# Substitutions in a Minibinder Against a DUF4142 Protein

A tyrosine stands out from a helical surface of the DUF4142 domain-containing protein of Sphingobacterium, among leucines, prolines and scattered charges. This surface is the target of an 88-residue minibinder. All structures and binding outcomes here are computed predictions, not laboratory measurements.

Target sequence: MNIQVYLWIVLSSFLSMPAVSQQGTTEESMLRNIVFMRTEGLIMTQFMEKYSKDKKILMLCNSAKDYYEKTQPTLLEVVKGKSLDLDKGQFEQIWKAAQKSFETYDVKNQAIWNSLYEEHVQASIRAYMMLLQEREWPDVTYFALEALPGLINLQEEFTKLKLK

Starting binder: SYDYSKANKHQRKVLKKYQKVQPKLIKKVMKIENHKIIVKALNVLHEKDAQFEKLLEKFEFSDDDDKFEDLVDDLIEDMVKEFNKTIS

Predicted complex (target, then binder):
């Protein structure tokens, strides 16, 4: 199974949660999706770091870990007062899905992993851009504006790797 | 960070005015191809959000609603001006 299709199924499950008042607003649903996409991104980073021997890929993984670490404190403050229904079982499902996908890939097929991770970064950027078009919570807007530039820089680093 | 749940009715009205500007600017960012310009434009918006939060904290218990609104109008004008200069 293509890892992008699998991540899309997981992502769609969280985005299909009702935007009705009992499960929160549309912005709440988008923020929840961002939390899960960041978890997916970090897990993919950890797997690439574990299985890659390419020094350029390892440097990119370090940049990605630094990015997630630097942007996490603001996210935690933002989610603190919100009812996001962040179910532990959903995090476990994301972890198991990512692990199964990486276990089925030949470690020699680094180009596929690079493409899948770049596609996840691109999808994450689109999700932040969609979140920024909502106007309900200024603190969510502040977080997204803080987090998005570094993610765009990561995308550019992936693009440079593909062209070389 | 400012606790937006503490905002009174007037402050929420001014807050909504400020919040209506950013989606329009983000739509412009989505059309930009140059990553360096995108990053610079987003940093302008982030800096202005930080300034807005400080303004909210300053007026959290103030009764001077007209002064607060005037300062927010100035901030919006500065944000739009600096953003447009950045993407030009």

Each mutant is made from, and compared with, the current lead, initially the starting binder.

## 1. Tyrosine 4 to isoleucine

Binder Tyr4 lies in a loop, its contacts unknown because the starting binder cannot be placed reliably. With isoleucine here, predicted affinity decreases. The mutant's placement is also uncertain, so contacts offer no explanation.

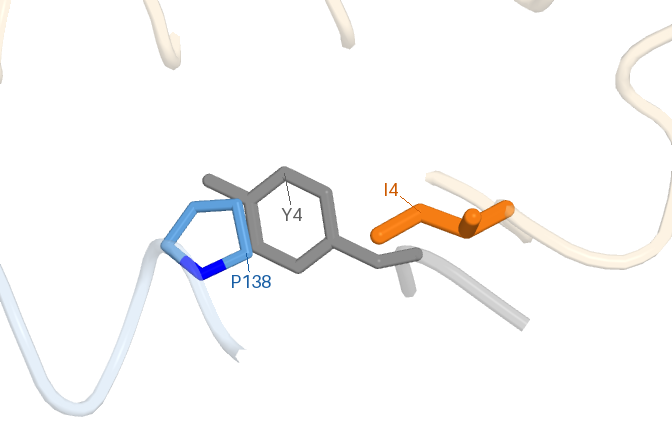
Tyrosine 4 (gray) to isoleucine (orange) near target Pro138 (blue), with the old binder overlaid on the new pose. These views use one predicted model apiece and draw its polar contacts as dashes; the description keeps to bonds found in a majority of the models.

## 2. Glutamate 53 to serine

Binder Glu53, in helix 2, likewise has no assignable contacts. As long as serine replaces it, the binder is expected to far outbind the start, and this mutant becomes the current lead. It now docks convincingly, although Ser53 holds no consistent contact. Removing a negative charge may relieve repulsion from the site's acidic residues.

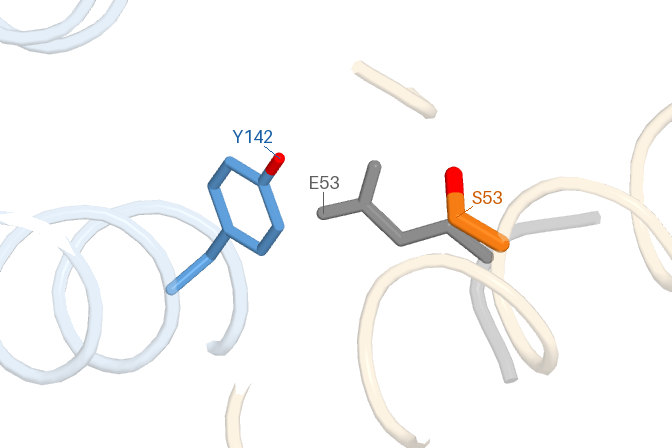
Glutamate 53 to serine, with target Tyr142.

## 3. Alanine 50 to lysine

Binder Ala50, in helix 2, grazes target Tyr142. Introduced here, lysine is a large setback for predicted binding. It packs against Tyr142, but binder His46 loses its hydrogen bond to that tyrosine, suggesting that in this background the longer chain disturbs its neighbor.

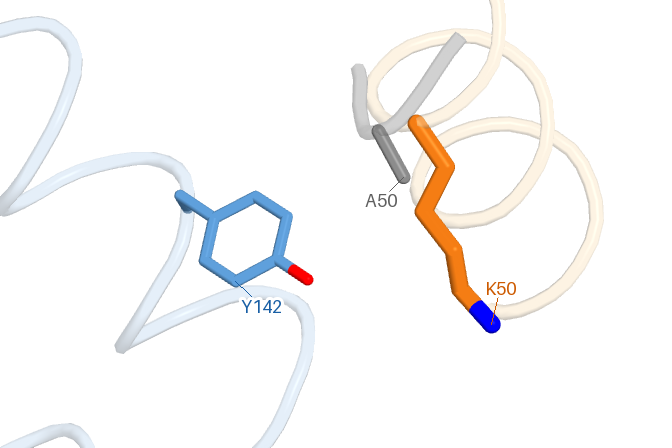
Alanine 50 to lysine, with target Tyr142.

## 4. Isoleucine 26 to tyrosine

Binder Ile26, in helix 1, rests against target Leu132. With tyrosine, predicted affinity falls sharply. No reliable binding mode remains, probably because the ring is too bulky for this aliphatic contact.

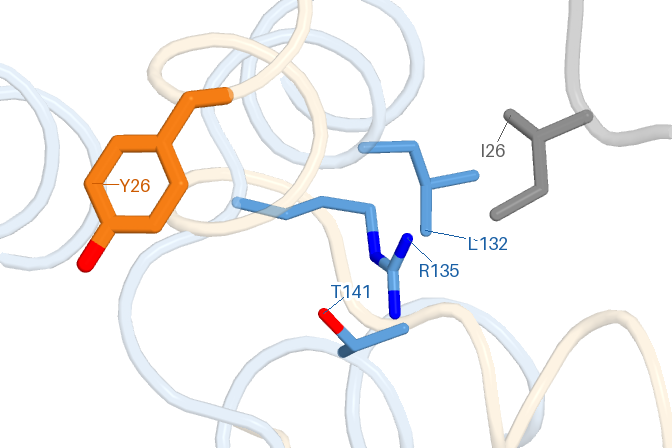
Isoleucine 26 to tyrosine, overlaid on the earlier pose, with target Leu132, Arg135 and Thr141.

## 5. Glutamine 22 to methionine

Binder Gln22, in helix 1, brushes target Thr141 and Leu145. With methionine included, the binder is expected to underperform the current lead. Met22 packs against target Arg135 and Leu145, while binder Pro23 and Lys27 reach target Gln133. Binder Asp49 shifts from target Tyr142 to Leu145, and binder His46 loses its Tyr142 hydrogen bond. The new packing seems to cost grip on the tyrosine.

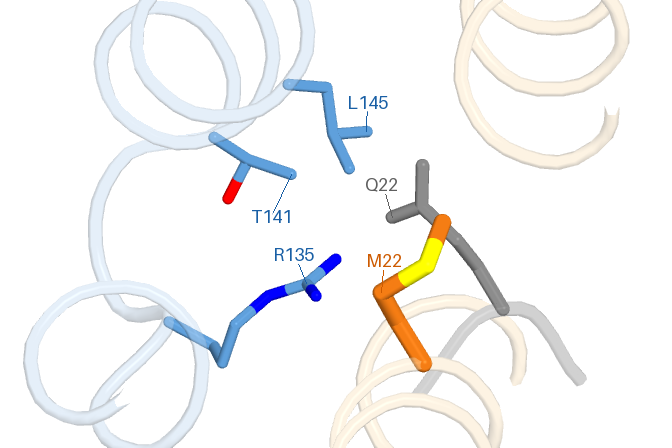
Glutamine 22 to methionine, with target Arg135, Thr141 and Leu145.

## 6. Glutamine 19 to methionine and leucine 42 to tyrosine

Binder Gln19, in helix 1, skims target Arg135 and Pro138; binder Leu42, in helix 2, sits against target Leu148 and Pro149. Together, the substitutions severely impair modelled binding, and docking becomes unreliable. Crowding by the new ring is plausible, but neither change is tested alone.

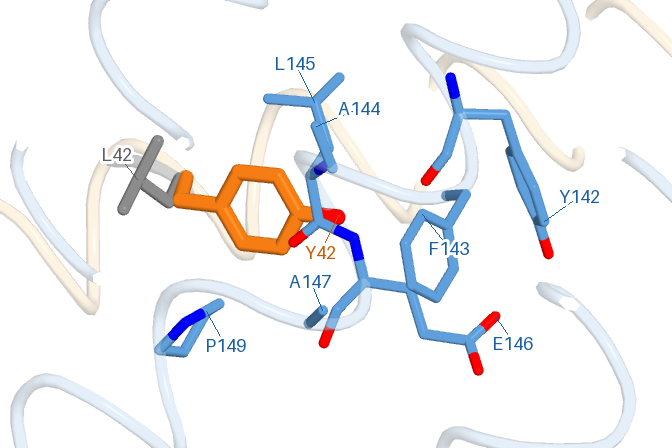
Leucine 42 to tyrosine, overlaid on the earlier pose, with target residues including Leu145, Glu146 and Pro149.

## 7. Histidine 35 to lysine and alanine 50 to lysine

In binder helix 2, His35 lies against target Ile152 and Glu156, while binder Ala50 grazes target Tyr142. With both lysines, predicted affinity increases, and both are carried forward. Lys35 keeps the histidine's contacts and hydrogen-bonds to target Gln155. Binder Lys50 and Tyr2 meet target Tyr142, and binder Asn43 meets target Pro149. Since Lys50 alone is harmful, Lys35 probably drives the gain, perhaps through its long reach and positive charge near target Glu156.

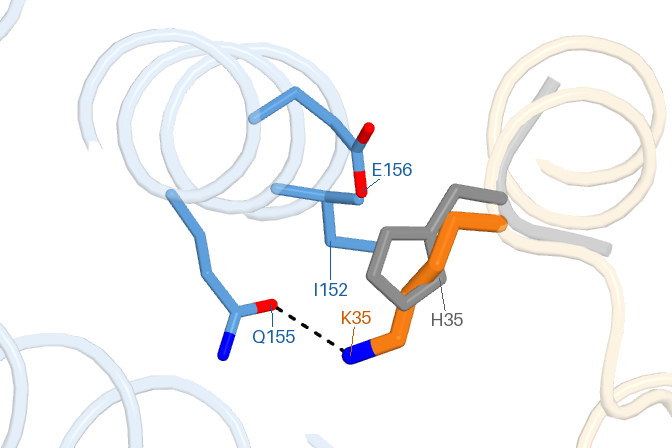
Histidine 35 to lysine, with target Ile152, Gln155 and Glu156.

## 8. Proline 23 to glycine

Binder Pro23, in helix 1, presses against target Arg135. As long as glycine is included, the binder is predicted to outbind the current lead, which it replaces. Gly23 scarcely reaches Arg135, so the benefit may lie in the backbone: glycine restores the amide hydrogen that proline denies a helix.

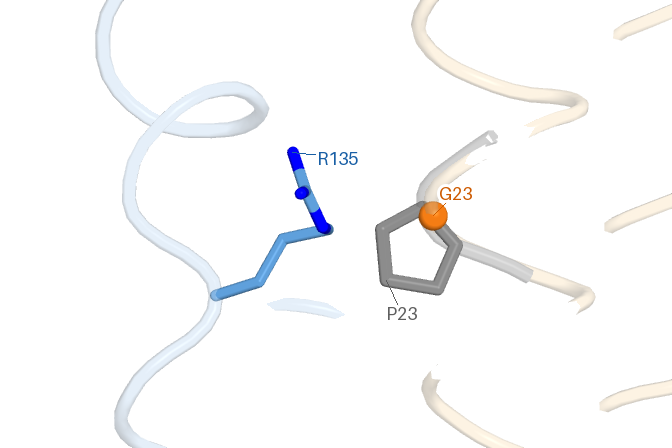
Proline 23 to glycine, with target Arg135.

## 9. Leucine 45 to isoleucine

Binder Leu45, in helix 2, contacts target Leu145. Introduced here, isoleucine is neutral for predicted binding and is not kept. It preserves that contact, as suits a similar hydrophobe. Binder Leu15 and Ile26 gain packing against target Pro138 and Leu145, respectively, without evident benefit.

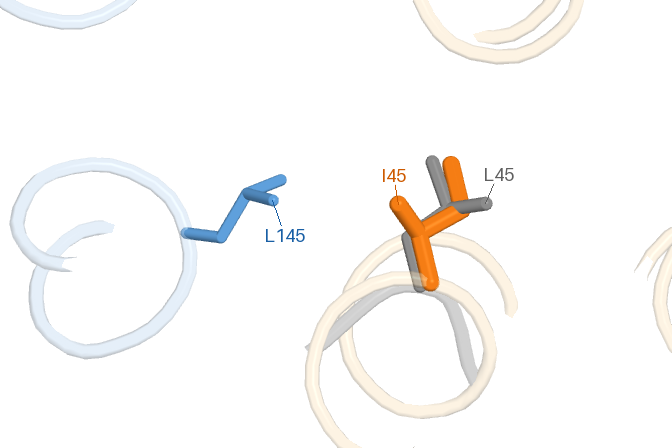
Leucine 45 to isoleucine, with target Leu145.

## 10. Lysine 36 to glutamine

Binder Lys36, in helix 2, has no lasting target contact. With glutamine, predicted affinity stays put, and lysine remains. Gln36 just reaches target Glu156, while binder Asp49 leaves target Leu145. Position 36 appears peripheral.

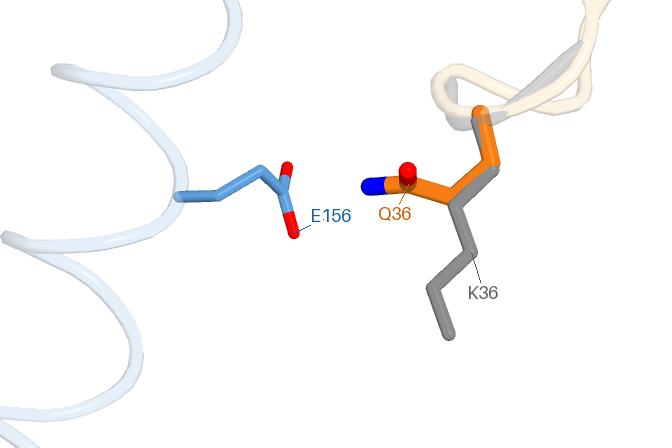
Lysine 36 to glutamine, with target Glu156.

## 11. Isoleucine 38 to valine

Binder Ile38, in helix 2, lightly touches target Met129 and Ile152. With valine included, the binder is expected to track the current lead closely, so isoleucine stays. Val38 brushes only Ile152, and binder Leu15 settles against target Pro138. The missing methyl group apparently contributes little.

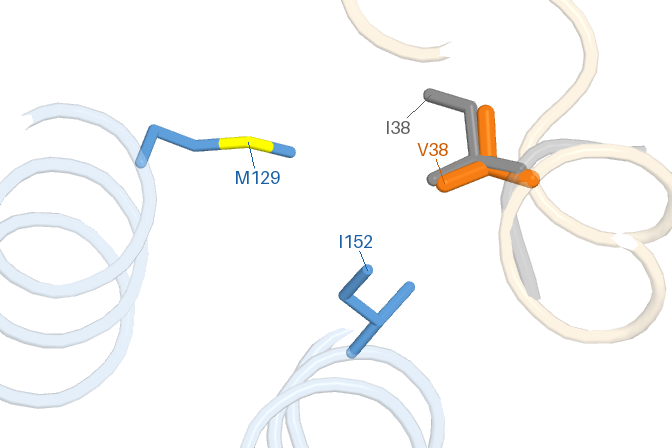
Isoleucine 38 to valine, with target Met129 and Ile152.

## 12. Asparagine 43 to lysine

Binder Asn43, in helix 2, leans on target Pro149. Lysine is a neutral change for modelled binding and is not adopted. It makes the same contact, which probably depends little on the side chain's polar tip.

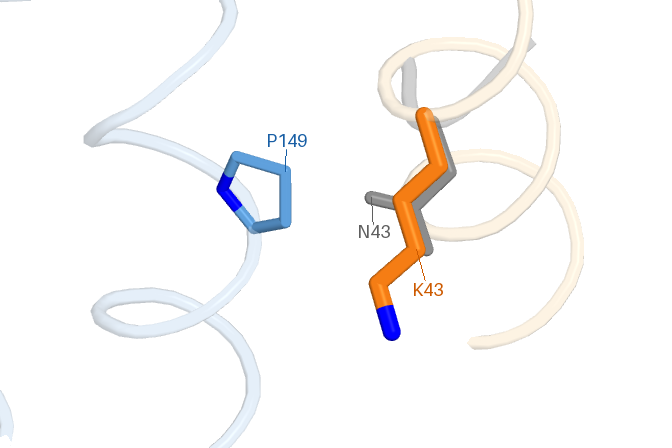
Asparagine 43 to lysine, with target Pro149.

## 13. Histidine 46 to arginine

Binder His46, in helix 2, nestles among target Tyr142, Leu145 and Glu146. With arginine, predicted affinity decreases. The contacts do not explain why: Arg46 keeps the same partners, binder Leu15 gains packing against target Pro138, and binder Lys27 escapes the like charge of target Arg135. The compact ring may simply fit better.

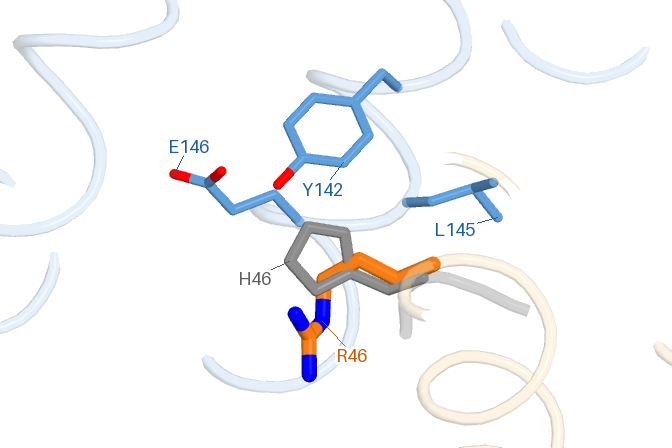
Histidine 46 to arginine, with target Tyr142, Leu145 and Glu146.

## 14. Leucine 15 to aspartate and isoleucine 38 to tyrosine

Binder Leu15, in helix 1, skims target Pro138, and binder Ile38 skims target Met129 and Ile152. Carrying both substitutions, the binder is expected to fall far behind the current lead. Asp15 finds no stable partner, Tyr38 packs against target Ile152, and binder Val39 loses target Pro149. The new charge, the added bulk or both could be responsible.

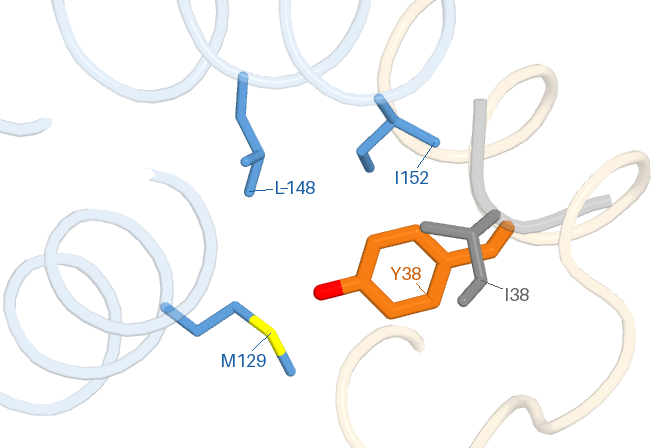
Isoleucine 38 to tyrosine, with target Met129, Leu148 and Ile152.

## 15. Glutamine 22 to histidine and methionine 30 to aspartate

In helix 1, binder Gln22 brushes target Thr141 and Leu145, and binder Met30 covers target Met129 and Leu132. The pair of substitutions is a setback for predicted binding. His22 keeps the light contacts, while Asp30 retains target Met129 but trades Leu132 for a hydrogen bond to target Gln133. A charge beside hydrophobic residues may be costly, although His22 could also contribute.

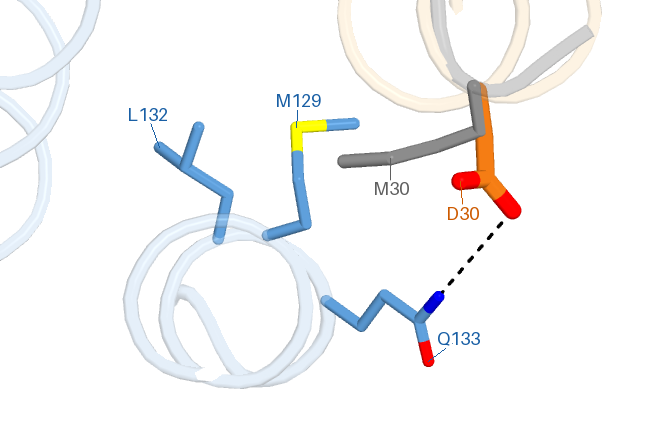
Methionine 30 to aspartate, with target Met129, Leu132 and Gln133.

## 16. Methionine 30 to histidine and serine 53 to methionine

Binder Met30 covers target Met129 and Leu132, and binder Ser53 now grazes target Tyr142. With both substitutions, predicted affinity holds about level, and neither is kept. His30 leaves Leu132 but packs against target Met129 and Gln133, hydrogen-bonding to Gln133 and the Met129 backbone. Binder Met53 meets target Pro138 and Tyr142, and binder His46 hydrogen-bonds to that tyrosine. These gains may merely offset the lost hydrophobic contact.

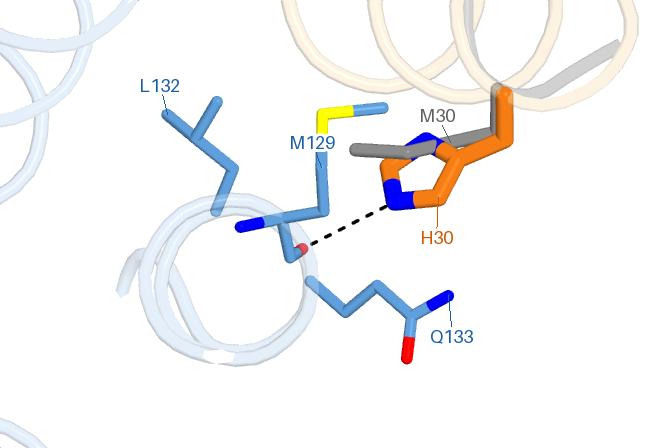
Methionine 30 to histidine, with target Met129, Leu132 and Gln133.

## 17. Lysine 50 to isoleucine

Binder Lys50 lies against target Tyr142. With isoleucine included, the binder is expected to roughly match the current lead, so lysine stays. Ile50 also contacts the ring, suggesting that charge is dispensable here. Binder Leu15 gains packing against target Pro138, while binder Asp49 loses target Leu145.

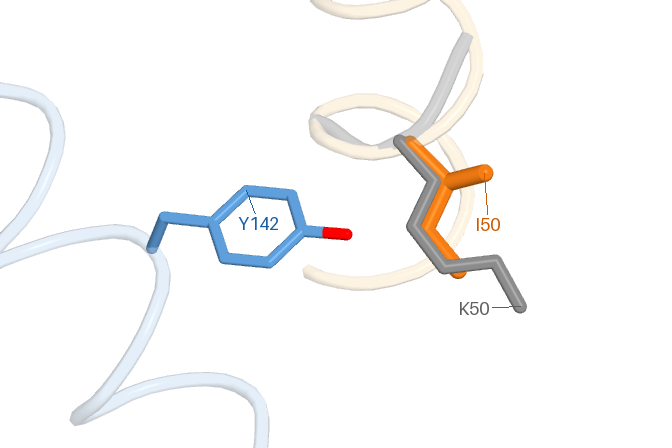
Lysine 50 to isoleucine, with target Tyr142.

## The final design and what the target favors

Mutant 8 is the best design, with a confidently modelled interface and far better predicted binding than the start. It carries proline 23 to glycine, histidine 35 to lysine, alanine 50 to lysine and glutamate 53 to serine.

Final binder: SYDYSKANKHQRKVLKKYQKVQGKLIKKVMKIENKKIIVKALNVLHEKDKQFSKLLEKFEFSDDDDKFEDLVDDLIEDMVKEFNKTIS

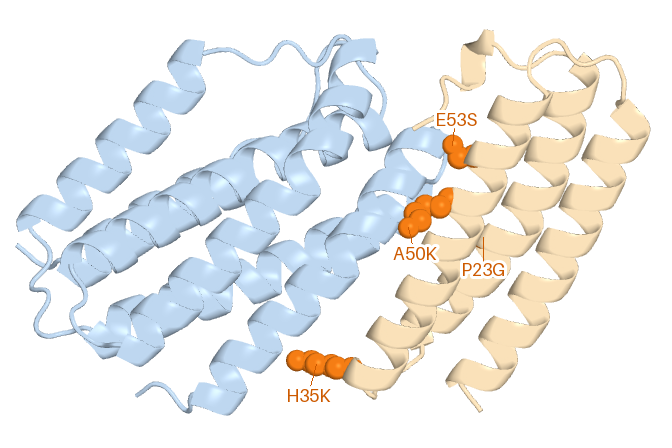
The final complex, with the target pale blue, the binder pale orange and side chains that differ from the start as orange spheres.

The predictions favor an aliphatic center: binder Ile26 and Met30 against target Leu132, and binder Val39, Leu42 and Leu45 along the target strip of Leu145, Leu148, Pro149 and Ile152. Around target Tyr142 sit binder His46, Asp49 and either lysine or isoleucine at position 50. At the ends, binder Tyr4 covers target Pro138 and Asp139, and binder Lys35 hydrogen-bonds to target Gln155. Binder positions 36, 38, 43 and 45 tolerate modest changes.

In the binder, the predictions disfavor glutamate at 53, proline at 23, tyrosine at 26, isoleucine at 4, methionine at 22, arginine at 46, and lysine at 50 without Lys35. Tyrosine at 38 or 42 and aspartate at 15 or 30 are also suspect, although that evidence comes only from paired substitutions.